# Nanobody mutations against a PLA2c domain-containing protein from Hucho hucho

The surface covered by the nanobody was built from several helices, a short strand and neighboring loops, and it mixed aromatic and aliphatic side chains with polar and charged ones. It belonged to a PLA2c domain-containing protein from Hucho hucho, and the sequence used may represent a single domain. All structures and effects on binding were computed, and none was measured.

Target sequence: MASKEKIQLVDAGLKINSPYPPVLRTSRDVDLIISLDFSEGDPFETVISAKEYARQQKVPFPPVKESVREEKDHPRDCYVFEGRRPEEPTIMHMPLFNLQNCQGEEEIKKEREKYTTFQQHYGAPEIEHLLKKAKDNLKNNKCRILEQILLAVRRRKNRKFVAQ

Starting nanobody: QVKLQESGGGLVQPGESLTLSCAVSVRVENLYSVGWYRQAPGKQREMVASIFNNGGIVYLDSVKGRFTVSRDNTKNTVKLQMNSLKPEDTAIYYCNAIGRLGLMHKHYWGQGTQVTVSS

Predicted starting complex, target first:
């Protein structure tokens, strides 16, 4: 298990809407952010907004190309935005509905609409469906997550070495 | 359900000021963010200013130093003070909030208020 104080996970449970800004205020202590995105519509809006927040607040943030928004209607299941400098965290961004867990743009659109419009409350089956989608995204990317954890540990060690 | 109502738009001369106000139907401190977007004819809607739940503020670069966003948690209002207005600031200004609907993040929008800056 990697160092818990160096890795911060965005909880998918009851806090699925945790915004980036609180995590970024402690970015010096964070080497890896795993973001499970439950955003309506554009799954990249949160990370692009976080990039702009970091720029204005002068907080380290990895490079994120605006062009990822071209994939907003057919996102992949995992995006890795690697930190270039030692102080920049790496972000693993996982859109809830994606080409891995949905059959194309039409199913993605249908799933998003089901959970963002005309719904006043969710029953247990809908909650279980959303949680299963999120869980499968993590399982399908288990090896990539472990790899990024190891890379984050190496970057922390290199940071201490260079700072001397 | 979050409802947003804007007021304060109008027609002004270049260099003048306007204050936009937005009444919010829920406690503003419980929202992920509140703020203002604008849309000029033929252009995409763009963020003008946002206040995040941790108090952090972000502005569109072209309005920094001229516009100030604020929230009043007692009155459940969000305001945009617009100083030194330019013709390029002409747009429909929308109050925006991001909150939760069930497990999902959702944008909520007001109806918009017109701001026109002309000589």
């Amino acid at each position: 298990m990697a160092s818990k104080e160096k890795i911060q996970l965005v909880d998918a449970g009851l806090k699925i809407n945790s915004p980036y800004p609180p995590v970024l205020r402690t970015s010096r202590d964070v080497d890896l952010i795993i973001s499970l995105d439950f955003s309506e519509g554009d799954p990249f809006e949160t990370v692009i907004s976080a990039k702009e927040y970091a720029r204005q607040q002068k907080v380290p943030f990895p490079p994120v190309k605006e062009s990822v928004r071209e994939e907003k209607d057919h996102p992949r299941d995992c995006y890795v935005f690697e930190g270039r400098r030692p102080e920049e965290p790496t972000i693993m961004h996982m859109p809830l509905f994606n080409l891995q867990n949905c059959q194309g743009e039409e199913e993605i659109k249908k799933e998003r609409e089901k959970y963002t419009t005309f719904q006043q409350h969710y029953g247990a089956p809908e909650i279980e469906h959303l949680l299963k989608k999120a869980k499968d995204n993590l399982k399908n990317n288990k090896c990539r997550i472990l790899e990024q954890i190891l890379l984050a540990v190496r970057r922390r060690k290199n940071r201490k070495f260079v700072a001397q | 359900q979050v409802k947003l109502q804007e007021s304060g738009g109008g027609l002004v001369q270049p260099g003048e000021s306007l204050t936009l106000s937005c009444a919010v139907s829920v406690r503003v401190e419980n929202l992920y963010s509140v703020g203002w977007y604008r849309q000029a004819p033929g252009k995409q809607r763009e963020m003008v200013a946002s206040i995040f739940n941790n108090g952090g503020i972000v502005y569109l670069d072209s309005v920094k130093g001229r516009f100030t966003v604020s929230r009043d948690n007692t009155k459940n209002t969000v305001k945009l003070q617009m100083n030194s207005l330019k013709p390029e600031d002409t747009a429909i200004y929308y109050c925006n909030a991001i909150g939760r609907l069930g497990l999902m993040h959702k944008h909520y929008w007001g109806q918009g208020t017109q701001v026109t800056v002309s000589s």

Each design was made from, and compared with, the best sequence at that point, called the parent. Residues are numbered sequentially along each chain, without an antibody numbering scheme, and belong to the nanobody unless labeled as target residues. CDR1, CDR2 and CDR3 are the nanobody's variable loops.

## L103I + H107Y

The CDR3 pair L103I + H107Y ranked lower than the starting nanobody. It moved a side-chain branch closer to the backbone at 103 and placed a larger aromatic ring at 107. Neither sequence could be placed reliably on the target, so no contact could account for the difference.

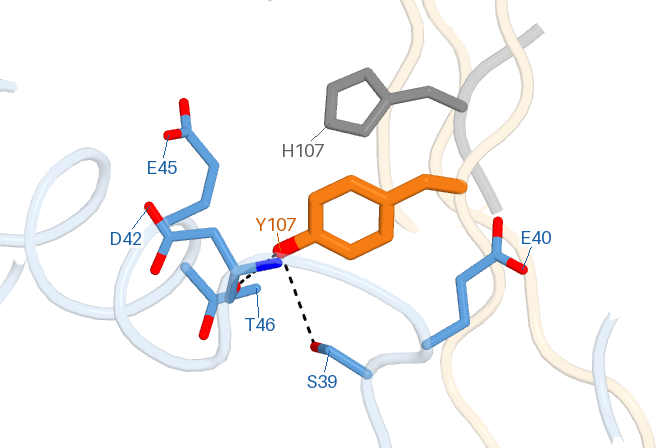
H107Y near target S39, E40, E45 and T46, with the old side chain in gray, the new one in orange and target residues in blue. Here and below, any dashes link polar atoms that lie close in one sampled model; some don't hold up in repeat predictions, and the text doesn't count them.

## L101I + M104L

With L101I + M104L, computed binding went down. Both CDR3 positions stayed hydrophobic, although the flexible methionine gave way to a shorter, branched leucine. The binding mode was uncertain before and after, leaving the cause open.

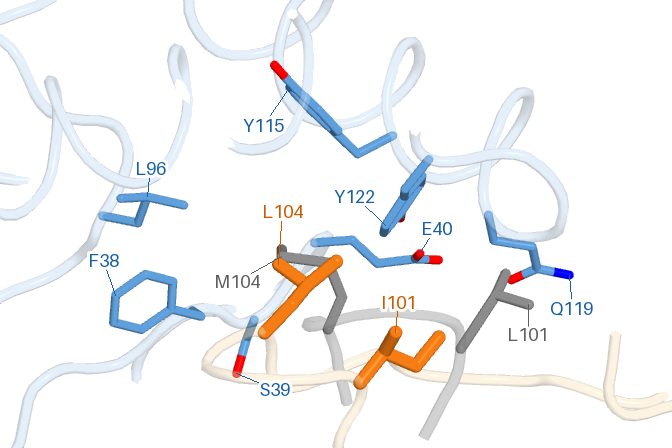
L101I and M104L with target residues including F38, L96 and Y122.

## I57V + R100A

I57V + R100A was predicted to be deleterious. The mutations shortened a CDR2 side chain and removed a positive charge from CDR3. Without a dependable model of the complex, neither could be tied to a lost interaction.

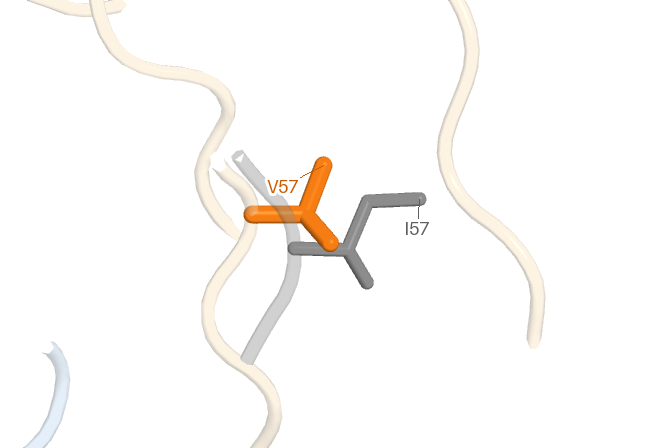
I57V, with no target residue near enough to be drawn.

## V58A + L103F

V58A + L103F was computed to be unfavorable. Hydrophobic bulk was removed from CDR2 and added to CDR3, but the nanobody's position on the target remained unresolved.

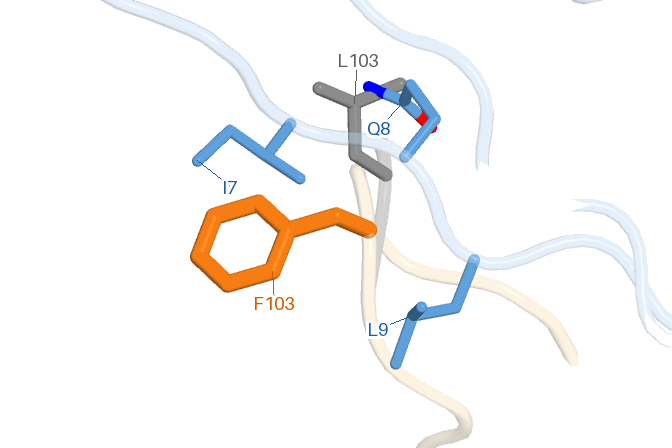
L103F near target I7, Q8 and L9, with the parent superimposed on the new pose.

## Y59H + H105Y

The design carrying Y59H + H105Y ranked below the parent, which was still the starting sequence. Tyrosine and histidine were exchanged in opposite directions in CDR2 and CDR3. The modelled placement was again too uncertain to interpret.

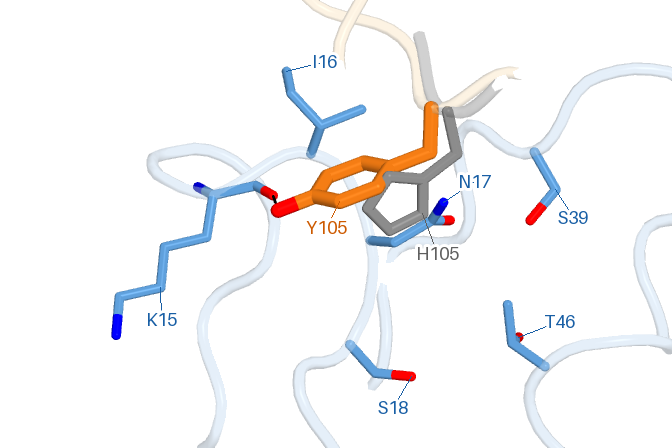
H105Y with target residues including N17, S18, S39 and T46.

## N53S + N54D

Computed binding went up with N53S + N54D, and this CDR2 pair was carried forward. The nanobody now adopted a well-defined position. D54 formed a salt bridge with target R25 and a hydrogen bond with target Y53, while resting against both and against target P21. S53 only grazed target P19, P21 and P22.

Aspartate is close to asparagine in size but adds a negative charge suited to a neighboring arginine. That pairing plausibly helped to orient the nanobody, although its effect was not separated from that of N53S.

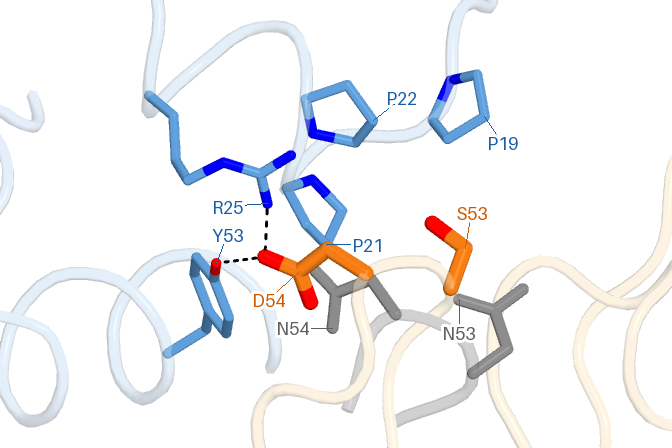
N53S and N54D beside target P19, P21, P22, R25 and Y53.

## M104L + K106A

M104L + K106A was predicted to be beneficial, and the design became the parent. In CDR3, M104 had lain against target L36, L96 and L130. L104 kept target L36 and L96 and met target L131 and A134 in place of L130, remaining in nonpolar surroundings. K106 had contacted target F38 and Y122, whereas A106 only brushed target F38.

Nearby, L101 gained contact with target I127 and L103 with target L36, and H105 formed a hydrogen bond with target S35. Removing a long, charged side chain may have let the loop settle onto this hydrophobic patch. M104L had earlier been part of a lower-ranked pair, so its own contribution was unclear.

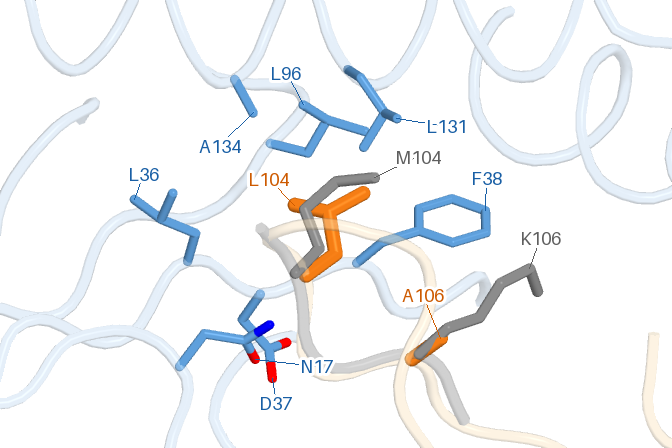
M104L and K106A with target residues including L36, F38, L96, L131 and A134.

## L104S + H105L

Computed binding fell sharply with L104S + H105L, and the nanobody no longer had a reliable placement. In the parent, L104 occupied the hydrophobic patch. H105 lay against target N17, Y20, D37 and T46, hydrogen-bonded to target N17, S18 and S35, and paired its backbone with that of target L36 and F38.

Serine offers little nonpolar surface, and a leucine side chain cannot form histidine's hydrogen bonds. Either mismatch, or both, could have dislodged CDR3. The parent was retained.

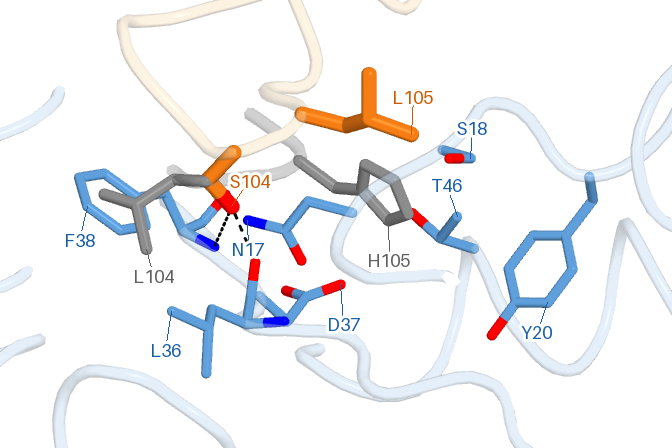
L104S and H105L with target residues including N17, Y20, L36, D37 and F38.

## F52W + G102L + H107S

The triple mutation F52W + G102L + H107S ranked higher and was kept. In CDR2, W52 preserved the phenylalanine's contacts with target P21 and Y53, and its larger ring system also reached target S49 and A50. G102 had made a backbone hydrogen bond to target N17, while L102 instead leaned on target I127.

H107 had hydrogen-bonded to target D37 and T46 and paired backbones with target F38. The smaller S107 stayed against target E45 and used its backbone to bond with target S39 and E40. Elsewhere, L101 and L104 gained target F38, and R100 replaced Y32 in bonding to the backbone of target N17. M47 lost contact with target E52, but D61 also left the vicinity of that like charge. Added hydrophobic burial and reduced repulsion may both have helped, and no single mutation could be credited.

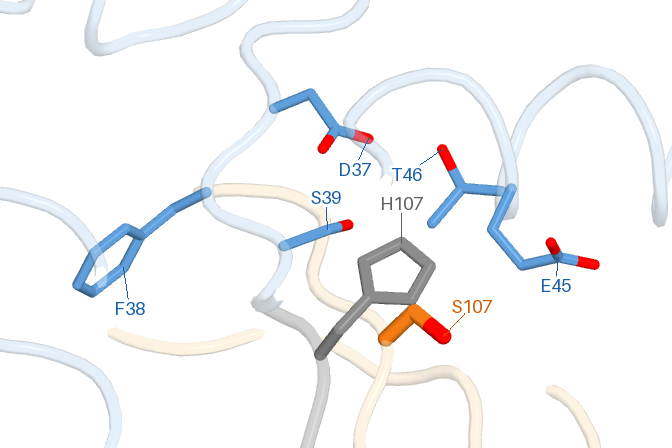
H107S alongside target D37, F38, S39, E45 and T46.

## I57L + I98L

I57L + I98L was computed to be favorable and became the new parent. Both positions kept their roles: the backbone at 57 bonded to target Q57, and the side chain at 98 rested on target T46.

Elsewhere, Q1 gained a hydrogen bond to the backbone of target Q120, and Y32 met target Y20. W52 lost target A50, and H105 lost its hydrogen bonds to target S18 and S35. These mixed changes did not clearly explain the gain.

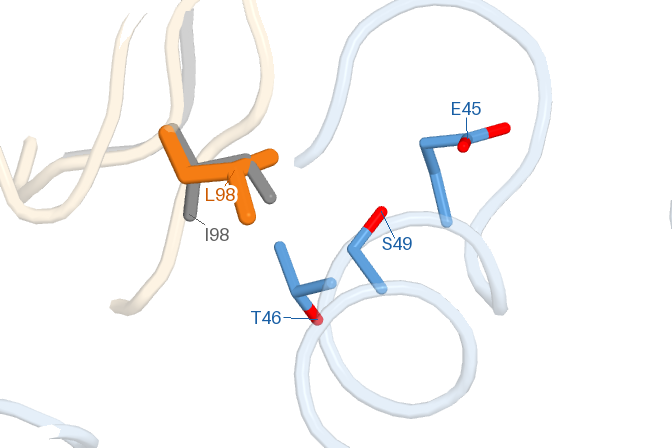
I98L next to target E45, T46 and S49.

## S53G + A106I

S53G + A106I lowered computed binding. Position 53 remained at the margin of target P21. I106 pressed against target F38, which alanine had only skimmed, but L101 and L104 both lost that ring, and Y32 lost target Y20. V58 gained target E52, while D61 formed a salt bridge with target R55 and approached the like-charged target E52.

The bulkier residue at 106 may have displaced better-placed leucines, although added flexibility from glycine could also have contributed.

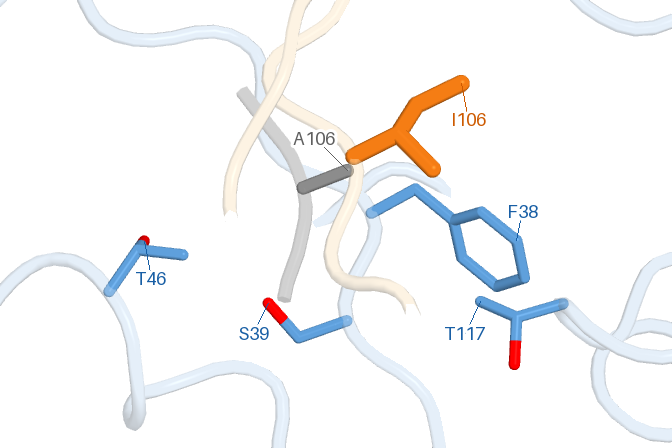
A106I with target F38, S39, T46 and T117.

## G56N + L101I + L103I

G56N + L101I + L103I ranked lower than the parent. Where glycine had made only slight contact, N56 hydrogen-bonded to target Q57, but the backbone bond from L57 to the same residue disappeared. I101 kept target F38 and Y122, and I103 kept its backbone bond to target N17 while adding contact with target L131.

H105 and W109 also gained hydrogen bonds, to target S18 and E40 respectively. The contacts thus gave no clear reason for the decline, and showed that added interactions need not improve predicted binding.

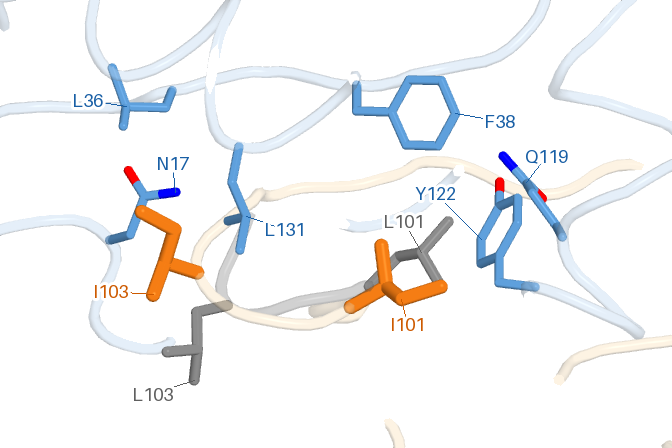
L101I and L103I with target residues including N17, F38, Y122 and L131.

## V34M + L103I

V34M + L103I was predicted to be neutral and was not carried forward. Position 34 in CDR1 had no persistent contact with the target as either residue. Position 103 bonded to target N17 through its backbone, which leucine and isoleucine share, and this may explain the tolerance. K3 lost its contact with target Q120 without an evident net cost.

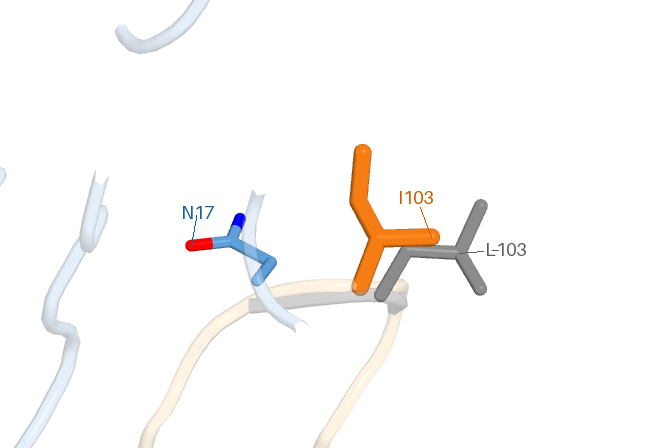
L103I beside target N17.

## R100D + L102Y

R100D + L102Y was computed to be unfavorable. R100 had hydrogen-bonded to the backbone of target N17 and lain against target P19, whereas D100 scarcely reached that loop. Y102 made no lasting contact in place of the leucine's with target I127. W52 regained target A50, but Q1 lost its bond to target Q120, L101 lost target Y122 and H105 lost target S35.

Aspartate lacks arginine's reach and hydrogen-bond donors, and tyrosine may have fitted poorly where leucine had sat. Either change could have caused the decline.

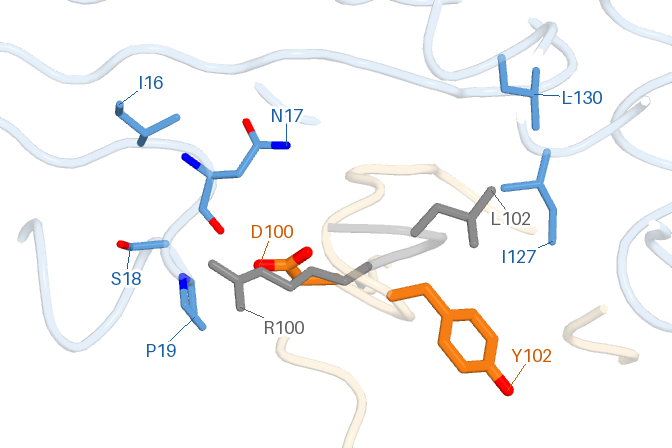
R100D and L102Y with target residues including N17, P19, I127 and L130.

## L101I + A106M

Computed binding went down with L101I + A106M. M106 engaged target F38 more fully than alanine had, while I101 lost that ring and kept only target Y122. H105 exchanged its packing against target S35 for hydrogen bonds to target S18 and S35.

As with A106I, a larger residue at 106 appeared to compete with position 101 for target F38. However, every design containing L101I ranked lower, so the cost could not be assigned to A106M alone.

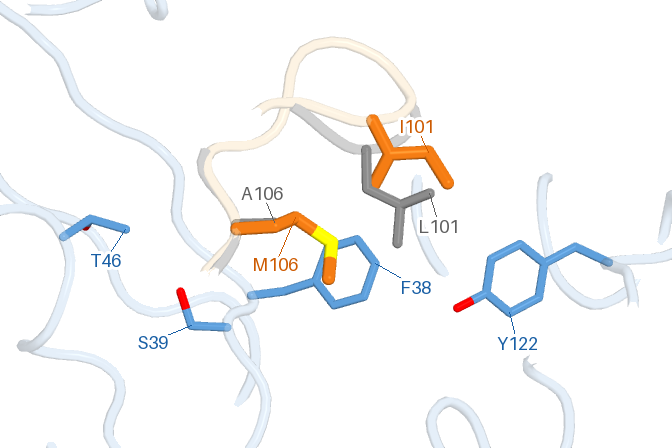
L101I and A106M near target F38, S39, T46 and Y122.

## R100A + A106P

R100A + A106P was predicted to be strongly deleterious. A100 lost the arginine's contacts with target N17 and P19, and P106, like alanine, touched target F38 only lightly. L101 lost target F38 and H105 lost target Y20 and S35, although D61 gained a salt bridge with target R55.

Proline restricts the backbone and lacks an amide hydrogen, so it may have distorted the segment between H105 and S107, both paired with the target backbone in the parent. Its effect could not be separated from the loss of arginine.

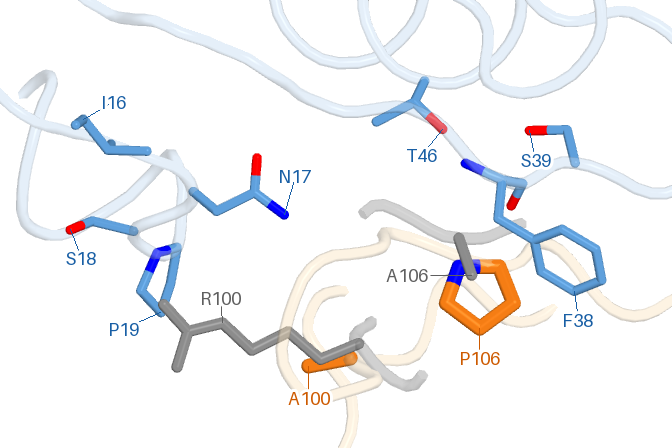
R100A and A106P with target residues including N17, P19, F38 and S39.

## The final design and the target's preferences

The best design was the one produced by I57L + I98L, and it ranked far higher than the start, with a confidently predicted interface. In full, it carried F52W + N53S + N54D + I57L + I98L + G102L + M104L + K106A + H107S.

Final nanobody: QVKLQESGGGLVQPGESLTLSCAVSVRVENLYSVGWYRQAPGKQREMVASIWSDGGLVYLDSVKGRFTVSRDNTKNTVKLQMNSLKPEDTAIYYCNALGRLLLLHASYWGQGTQVTVSS

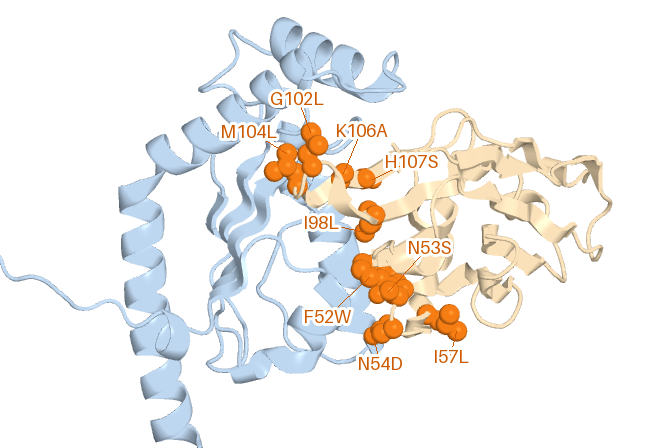
The final complex, with the target in pale blue, the nanobody in pale orange and side chains that differ from the start as orange spheres.

Because mutations were always combined, preferences at single positions remained inferences. The predictions favored a CDR3 that paired its backbone with target L36, F38 and E40 through H105 and S107. Leucines at 101, 102 and 104 covered the hydrophobic surface of target L36, F38, Y122 and I127, and L98 sat on target T46. Histidine suited the more polar site at 105, a small alanine suited 106, and arginine at 100 reached the backbone of target N17.

In CDR2, the predictions favored a large aromatic residue at 52 against target P21 and Y53, and an acidic residue at 54 facing target R25. Backbone bonds from L57 and Y59 to target Q57 and Q56 extended the interface, as did framework Y37 and W109 near target E45.

The computed rankings argued most strongly against combining a polar residue at 104 with an aliphatic one at 105, and against proline at 106 together with loss of R100. They also disfavored designs with bulky side chains at 106, short ones at 100, isoleucine at 101 or tyrosine at 102.